Mutating a minibinder against archaeal adenylate kinase

The target is adenylate kinase from Archaea.

Target sequence: MKVFIVTGSVCTGKTTLAKLIAKKHHAIYINVNELIKEYKLYSNYDKKFKSYIVDSKKLNKFLIRLIKNSRNNLVLDSHLTHYLPSKYVDLCYVTKCELKELKKRLMKRRYSKEKVRENLDAEILDVCLVEALENKHKVKVIDTTKGINL

Starting binder sequence: SRAEREEFERLYRELRSGDPEDFDPERRQSVFRRFFELVERFPAFQERLEEIFAGLRLRKSEGIVYLRE

Predicted starting complex, target first:
Amino acid sequence: MKVFIVTGSVCTGKTTLAKLIAKKHHAIYINVNELIKEYKLYSNYDKKFKSYIVDSKKLNKFLIRLIKNSRNNLVLDSHLTHYLPSKYVDLCYVTKCELKELKKRLMKRRYSKEKVRENLDAEILDVCLVEALENKHKVKVIDTTKGINL
Amino acid sequence: SRAEREEFERLYRELRSGDPEDFDPERRQSVFRRFFELVERFPAFQERLEEIFAGLRLRKSEGIVYLRE
Repeated sequence: MKVFIVTGSVCTGKTTLAKLIAKKHHAIYINVNELIKEYKLYSNYDKKFKSYIVDSKKLNKFLIRLIKNSRNNLVLDSHLTHYLPSKYVDLCYVTKCELKELKKRLMKRRYSKEKVRENLDAEILDVCLVEALENKHKVKVIDTTKGINL
Repeated sequence: SRAEREEFERLYRELRSGDPEDFDPERRQSVFRRFFELVERFPAFQERLEEIFAGLRLRKSEGIVYLRE
């Protein structure tokens, strides 16, 4: 049984890639952001940033239980998945997107200018890749600027 | 050292400078590579990176993160 995670900045194509990986490996697609909300795996909501605050240890505990109880291959989709201990993950995909194209995608989502800037900064500093490597994941980087070919 | 700290801060400013449309991808890759070489070598820059990530509202504190959608 194999466990894949897909992380990356907002609008870099995580969900599209995760669903393609699920088909390729006959894996169950898991939307981790929806699980966090459904099972209330957050500790609070930040009104200023309009964002849930998540304790990664609490999230990891839930995801590890899900992994240990699965007989099927899994693809876990969220920018928060790379906080999982690498021993539970067979491969970490990091989606990336060139900044000009990423700005276009973010603006199509009707985000405020401030939110567009924040998400661009996350990609500029490569936060998801840096954090995946800090957590010792085996990483494969996928540039989604021109689409995805697996 | 002070020279390495000055280089780290200069590279950080360069990574964030200008409009994304005007950014040269090859130069950006070179700057990014050198920036993270410094982070890997020096614990003080690892600490500085944590402060930068907190200032970008990507982490609230150790182990506490924002769900970004």

All structures and binding outcomes here are computed predictions, and none comes from an experiment.

1. How does G63N, in the loop just before the binder's strand, compare with the starting design? Result: Predicted binding is about the same, so the starting design remains the running best. Asparagine keeps the backbone hydrogen bonds that glycine makes with target S56 and adds a contact with target K57, while binder K60 loses touch with target I53. There seems to be room for a side chain here, but no net reward for this one.

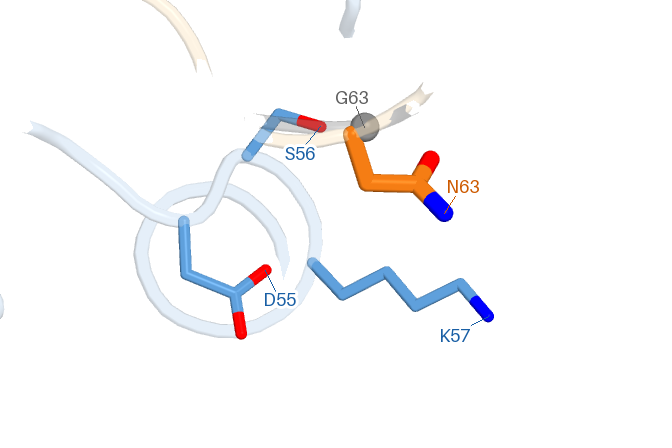
Binder mutation G63N, with the old residue in gray, the new one in orange and target D55, S56 and K57 in blue. The close-ups each come from a single predicted structure, whose polar contacts are dashed; the text counts only contacts that most of the models share.

2. What does I64A do in the binder's strand? Result: The calculation shows little difference, and the mutation is not kept. Isoleucine rests against target D55, whereas alanine only grazes target I53 and V54. Binder L67 also loses its contact with target L80. The bulk of I64 apparently contributes little.

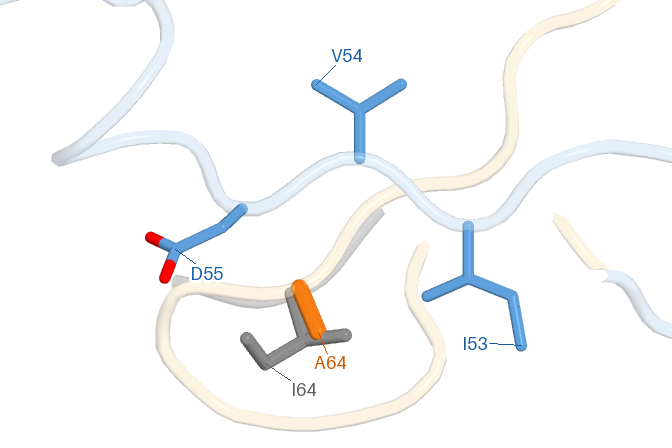
Binder mutation I64A beside target I53, V54 and D55.

3. What follows from combining F32N in the binder's second helix, I52V in its third and E69Q at its C-terminus? Result: The candidate is about level with the running best in silico and is set aside. N32 trades phenylalanine's packing against target D126 for hydrogen bonds to D126 and the target's I124 backbone. Binder residue 52 only brushes target L125 either way. Q69 gives up a salt bridge to target K37 but escapes the like charge of target E34, so gains and losses may cancel.

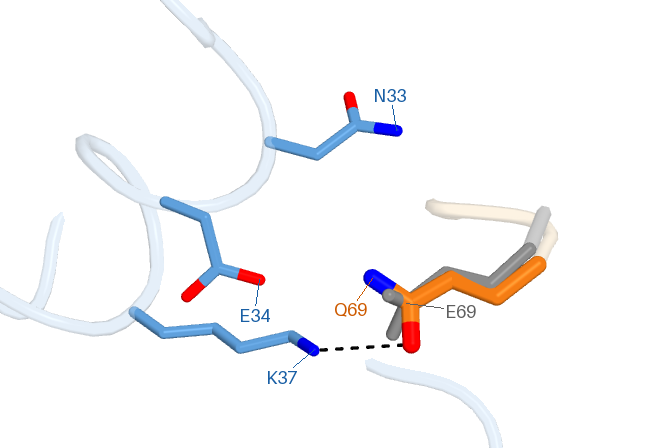
Binder mutation E69Q with target N33, E34 and K37.

4. How does the binder's strand respond to I64M? Result: Predicted binding hardly moves, and isoleucine stays. The longer, more flexible methionine reaches target I53 as well as D55, while binder R28 loses contact with target L99. The extra reach brings no evident advantage.

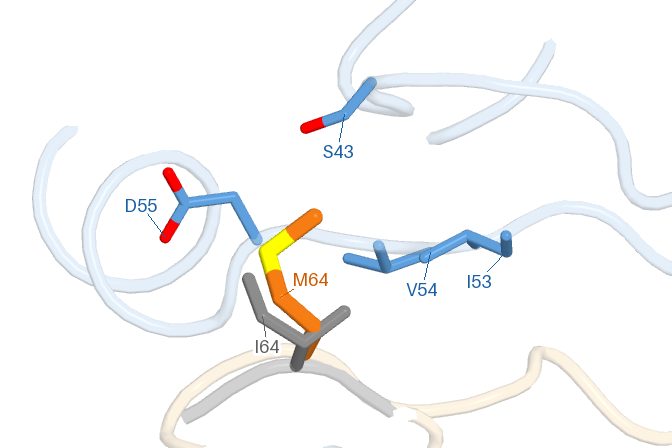
Binder mutation I64M near target S43, I53, V54 and D55.

5. What happens with Y12F in the binder's first helix, together with F32D and E69K? Result: This candidate is predicted to bind worse and is dropped. In the running best, these positions meet target L125, D126 and K37, respectively, but the candidate cannot be placed reliably, so its contacts are unknown. Binder D32 could repel target D126, and binder K69 could repel target K37, although no mutation can be singled out.

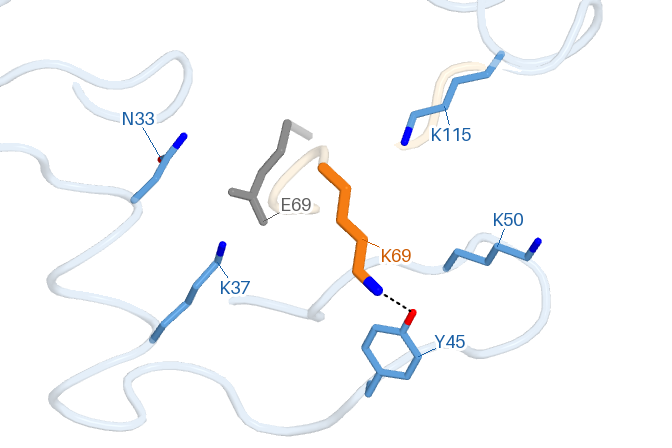
Binder mutation E69K with target N33, K37, Y45, K50 and K115.

6. Where does I64L leave the binder? Result: It is neither favored nor disfavored by the calculation, and the running best stands. Leucine retains isoleucine's contact with target D55 and adds target I53. With alanine and methionine faring similarly, this strand position seems indifferent to the size and shape of the nonpolar side chains tried.

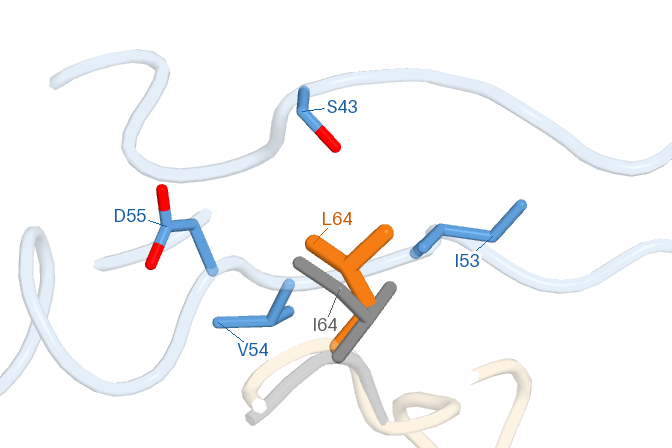
Binder mutation I64L near target S43, I53, V54 and D55.

7. What is the effect of R59Q, in the loop after the binder's third helix? Result: Predicted binding is essentially unchanged, so arginine is retained. R59 forms a salt bridge with target E131, while glutamine finds no lasting partner. The bridge may be worth little, as is common when water competes for the charged groups.

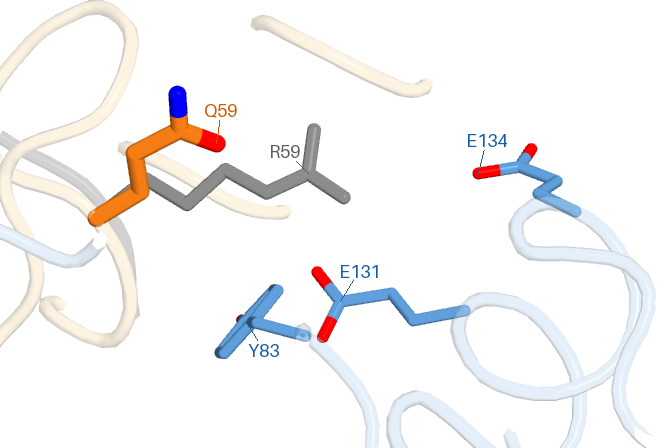
Binder mutation R59Q with target Y83, E131 and E134.

8. How does R68Q, at the end of the binder's strand, fare? Result: It brings a large predicted gain and becomes the running best. Both residues lie against target H79 and hydrogen-bond to it through their backbone. Glutamine drops arginine's hydrogen bond to target N119 and touches target V10. Farther away, binder D19 forms a salt bridge with target K113 and binder P20 engages target K103 and K113, while binder Y12 and R16 lose contacts, including R16's like-charge approach to target R117. A shorter, neutral side chain may suit this site, though the distant rearrangement could also contribute.

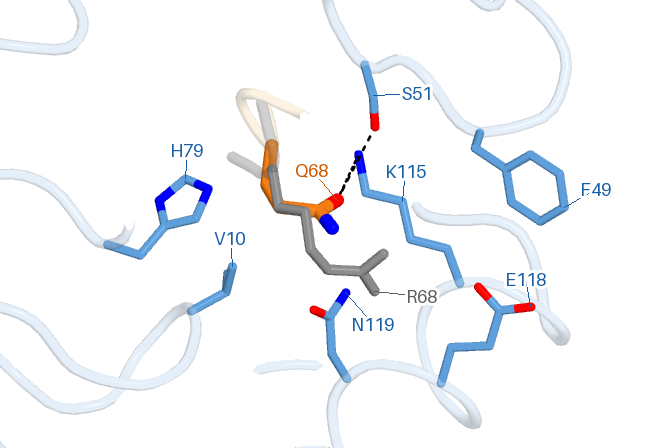
Binder mutation R68Q among target residues including V10, H79, K115 and N119.

9. What comes of R28Q and F32M in the binder's second helix, along with E69M? Result: Predicted binding is far weaker, and none of them is carried forward. In the running best, binder R28 forms a salt bridge with target D121, binder F32 covers target D121, I124 and L125, and binder E69 leans on target Y52. No dependable arrangement emerges for the candidate. Disturbing neighboring helix contacts together may be costly, but the individual effects cannot be separated.

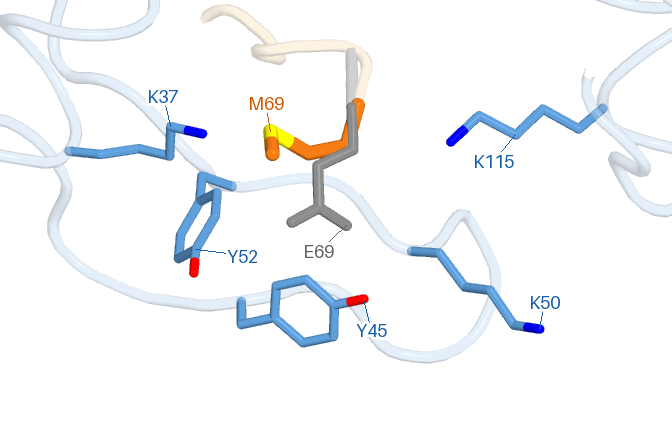
Binder mutation E69M with target K37, Y45, K50, Y52 and K115.

10. What do E6R in the binder's first helix, G18I in the following loop and E69D do together? Result: The candidate outperforms the running best in silico and replaces it, mutations and all. Binder residue 6 has no stable target contact before or after. I18 keeps the backbone hydrogen bond to target R117 and adds nonpolar contact with target I124, as binder L15 settles against target I124 and L125. D69 stays against target Y52, now touches target Y45, and exchanges a hydrogen bond to target Y111 for bonds to Y45 and the target's K50 backbone. Either the added packing or the reseated terminus could explain the gain.

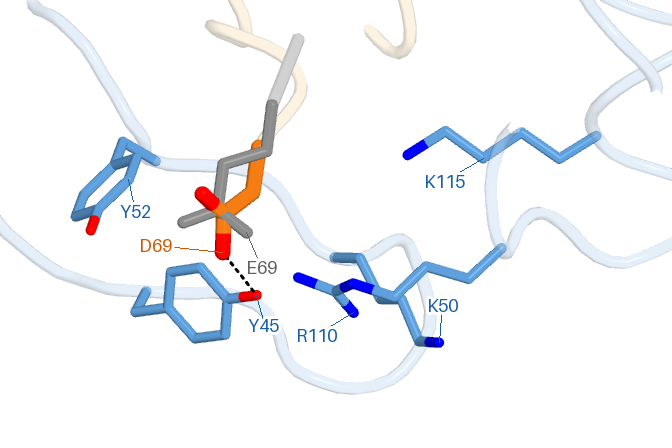
Binder mutation E69D with target Y45, K50, Y52, R110 and K115.

11. How does the charge reversal R28E play out in the binder's second helix? Result: It causes a large predicted loss and is rejected. Arginine hydrogen-bonds to the backbone of target I124. Glutamate still touches I124 but lacks that bond, and in a shifted pose it pairs with target R117 while sitting near the like charge of target D121. Binder L15 also leaves target I124 and L125, suggesting that arginine helps hold this part of the binder in position.

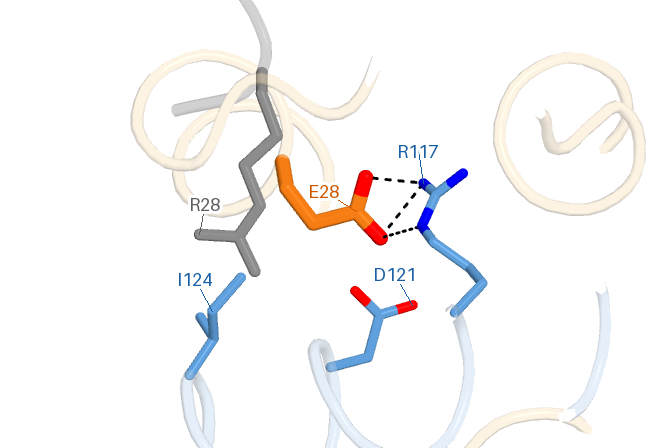
Binder mutation R28E with target R117, D121 and I124, the old binder overlaid on the new pose.

12. What happens when P43L and E47F, in the binder's third helix, accompany I64E? Result: The calculation strongly disfavors the combination, so the running best is unchanged. L43 gains a contact with target E134, while binder residue 47 still has no regular partner. E64 rests on target I53 instead of D55, and binder L56 and V65 lose their packing with target D121 and V54, respectively. Repulsion between binder E64 and target D55 is plausible, but the helix mutations may share the blame.

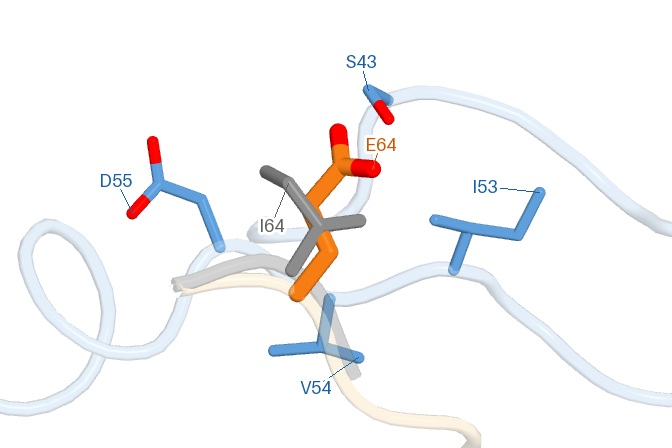
Binder mutation I64E near target S43, I53, V54 and D55.

13. How does the binder do with F53D in its third helix, G63H in the next loop and L67Y in its strand? Result: It is predicted to bind far worse, and the mutations are discarded. In the running best, binder F53 lies across target V127, V130 and E131, binder G63 bonds to target S56, and binder L67 nestles among target N33, I36 and Y52. The candidate's placement is too uncertain to read. Aspartate probably suits the target's valines poorly, and tyrosine may crowd the leucine site, but neither is tested alone.

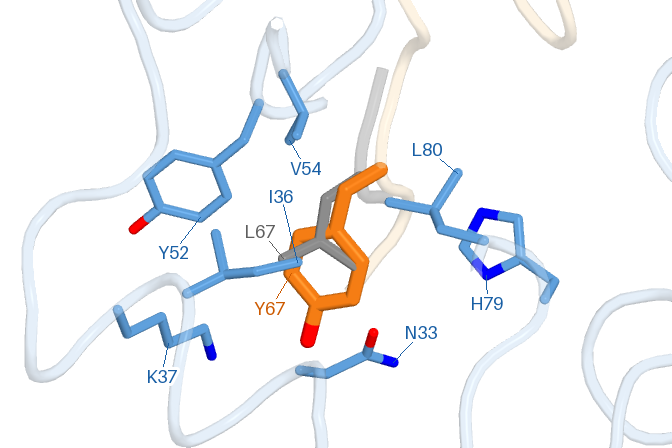
Binder mutation L67Y among target residues including N33, I36, Y52 and L80.

14. What does the binder mutation E47F do by itself? Result: Predicted binding is weaker, and glutamate stays. Neither side chain makes a persistent contact with the target, so the contacts do not explain the loss. The mutation may account for part of the larger predicted loss in candidate 12.

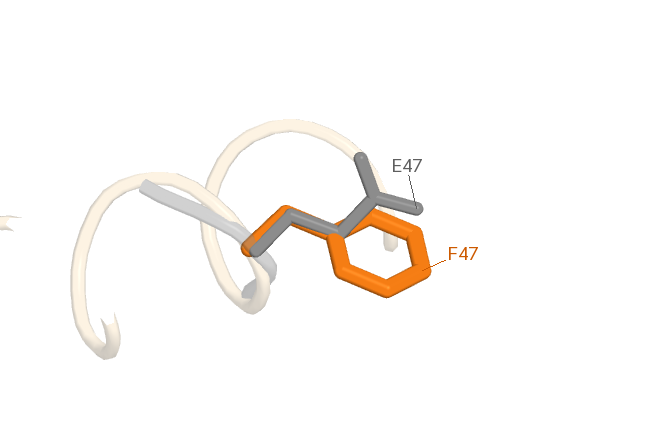
Binder mutation E47F, with no target residue near enough to draw.

15. What is the outcome of F32K in the binder's second helix? Result: This candidate is predicted to bind better and becomes the running best. Phenylalanine lies against target L125 and D126; lysine gives up L125 but stays against D126 and forms a salt bridge with it. Binder R57 also gains a salt bridge with target E118, although binder R28 now nears the like charge of target K96. Charge pairing with D126 is a likely reason, consistent with the level outcome of the candidate carrying N32 and the predicted losses of those carrying D32 or M32, though all of these have other mutations.

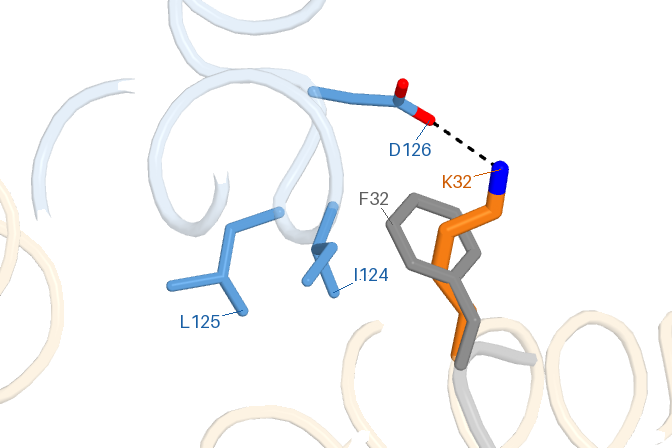
Binder mutation F32K beside target I124, L125 and D126.

16. How does F53W, in the binder's third helix, compare with the running best? Result: It underperforms by a wide margin in silico and is not adopted. Tryptophan touches target V127, V130 and E131, just as phenylalanine does. However, binder L56 loses its contact with target D121, and binder R57 its salt bridge with target E118. The larger ring may unsettle the neighboring stretch of the interface.

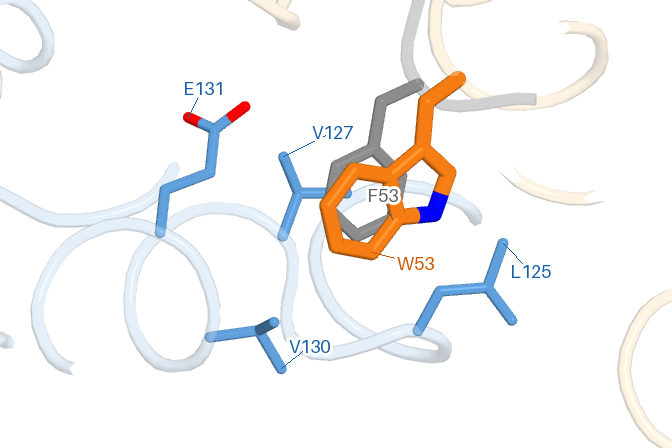
Binder mutation F53W with target L125, V127, V130 and E131.

17. What does L56N do at the end of the binder's third helix? Result: The predicted loss is large, so leucine is kept. Leucine presses against target D121, whereas asparagine only skims target E118, D121, A122 and L125. Binder R16 also stops packing against D121. A smaller, polar side chain probably fills this space poorly and gains no hydrogen bond in return.

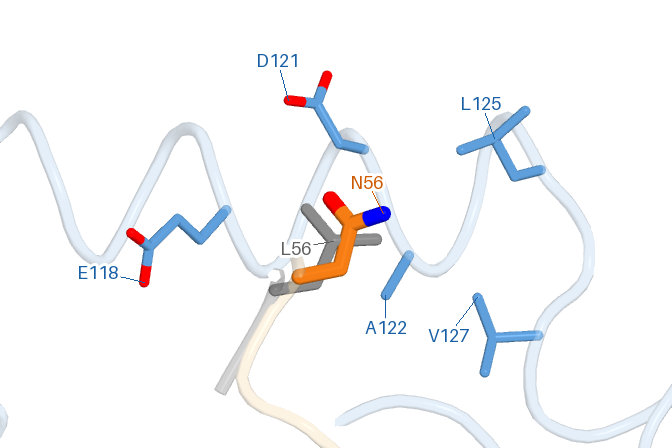
Binder mutation L56N with target E118, D121, A122, L125 and V127.

18. What results from E7R and R16K in the binder's first helix, plus F36S in its second? Result: Predicted binding is much weaker, and the running best holds. Beforehand, binder E7 has no lasting target contact, binder R16 forms a salt bridge with target D121, and binder F36 covers target L125 and V130. The calculation finds no trustworthy placement for the candidate. Since lysine preserves arginine's charge, losing the ring of F36 is a reasonable suspect, but that mutation is not isolated.

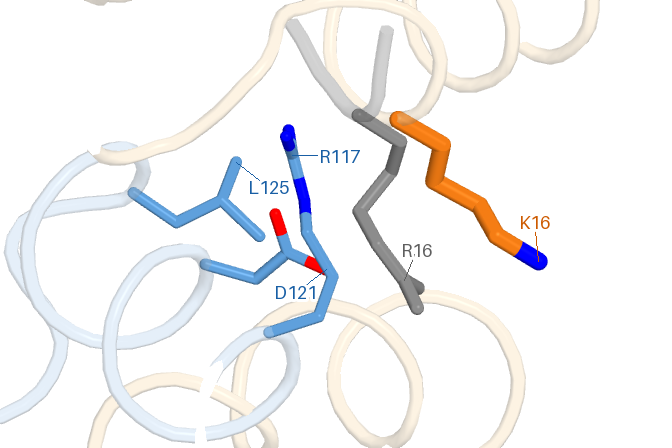
Binder mutation R16K with target R117, D121 and L125, the candidate overlaid on the earlier design's pose.

The overall best is candidate 15, which carries E6R, G18I, F32K, R68Q and E69D. It is predicted to bind far better than the starting design, and its interface is modelled with confidence.

Final binder sequence: SRAERREFERLYRELRSIDPEDFDPERRQSVKRRFFELVERFPAFQERLEEIFAGLRLRKSEGIVYLQD

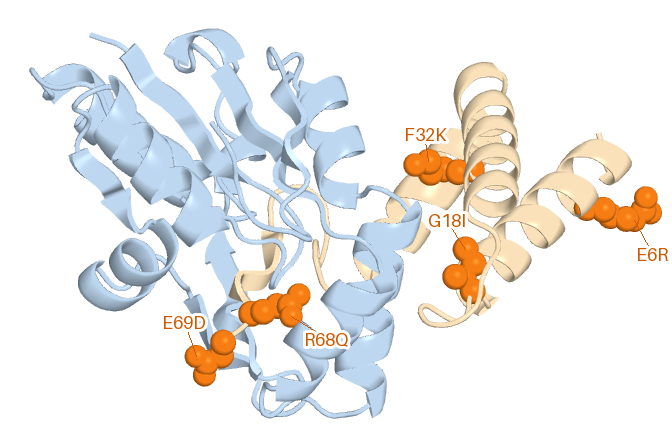
The whole final complex, with the target in pale blue, the binder in pale orange and side chains that differ from the start as orange spheres.

Along target residues 121 to 131, the predictions favor well-fitted nonpolar side chains. The clearest cases are binder F53, over target V127 and V130, and binder L56, against target D121. Binder L15, I18, F35 and F36 extend this cover over target I124 and L125, though their separate contributions are untested. Beside them, the calculation prefers lysine at binder position 32, paired with target D126, and arginine at position 28, hydrogen-bonded to the target backbone at E123 and I124.

The modelled interface also rests on strand pairing, with binder V65 and L67 bonding to the backbones of target V54 and Y52 and tucking their nonpolar side chains against the target. Glutamine is strongly favored over arginine at binder position 68, and in the final complex it meets target K115 and N119. Aspartate at binder position 69, by target Y45, is favored as part of a combination. Binder positions 59, 63 and 64 are more forgiving, accepting glutamine, asparagine and several nonpolar residues, respectively.

In the binder, the predictions argue against glutamate at 28, tryptophan at 53, asparagine at 56 and, for reasons the contacts do not reveal, phenylalanine at 47. Acidic residues at 32, 53 or 64, serine at 36 and tyrosine at 67 also warrant caution, although the evidence against them comes only from candidates with several mutations.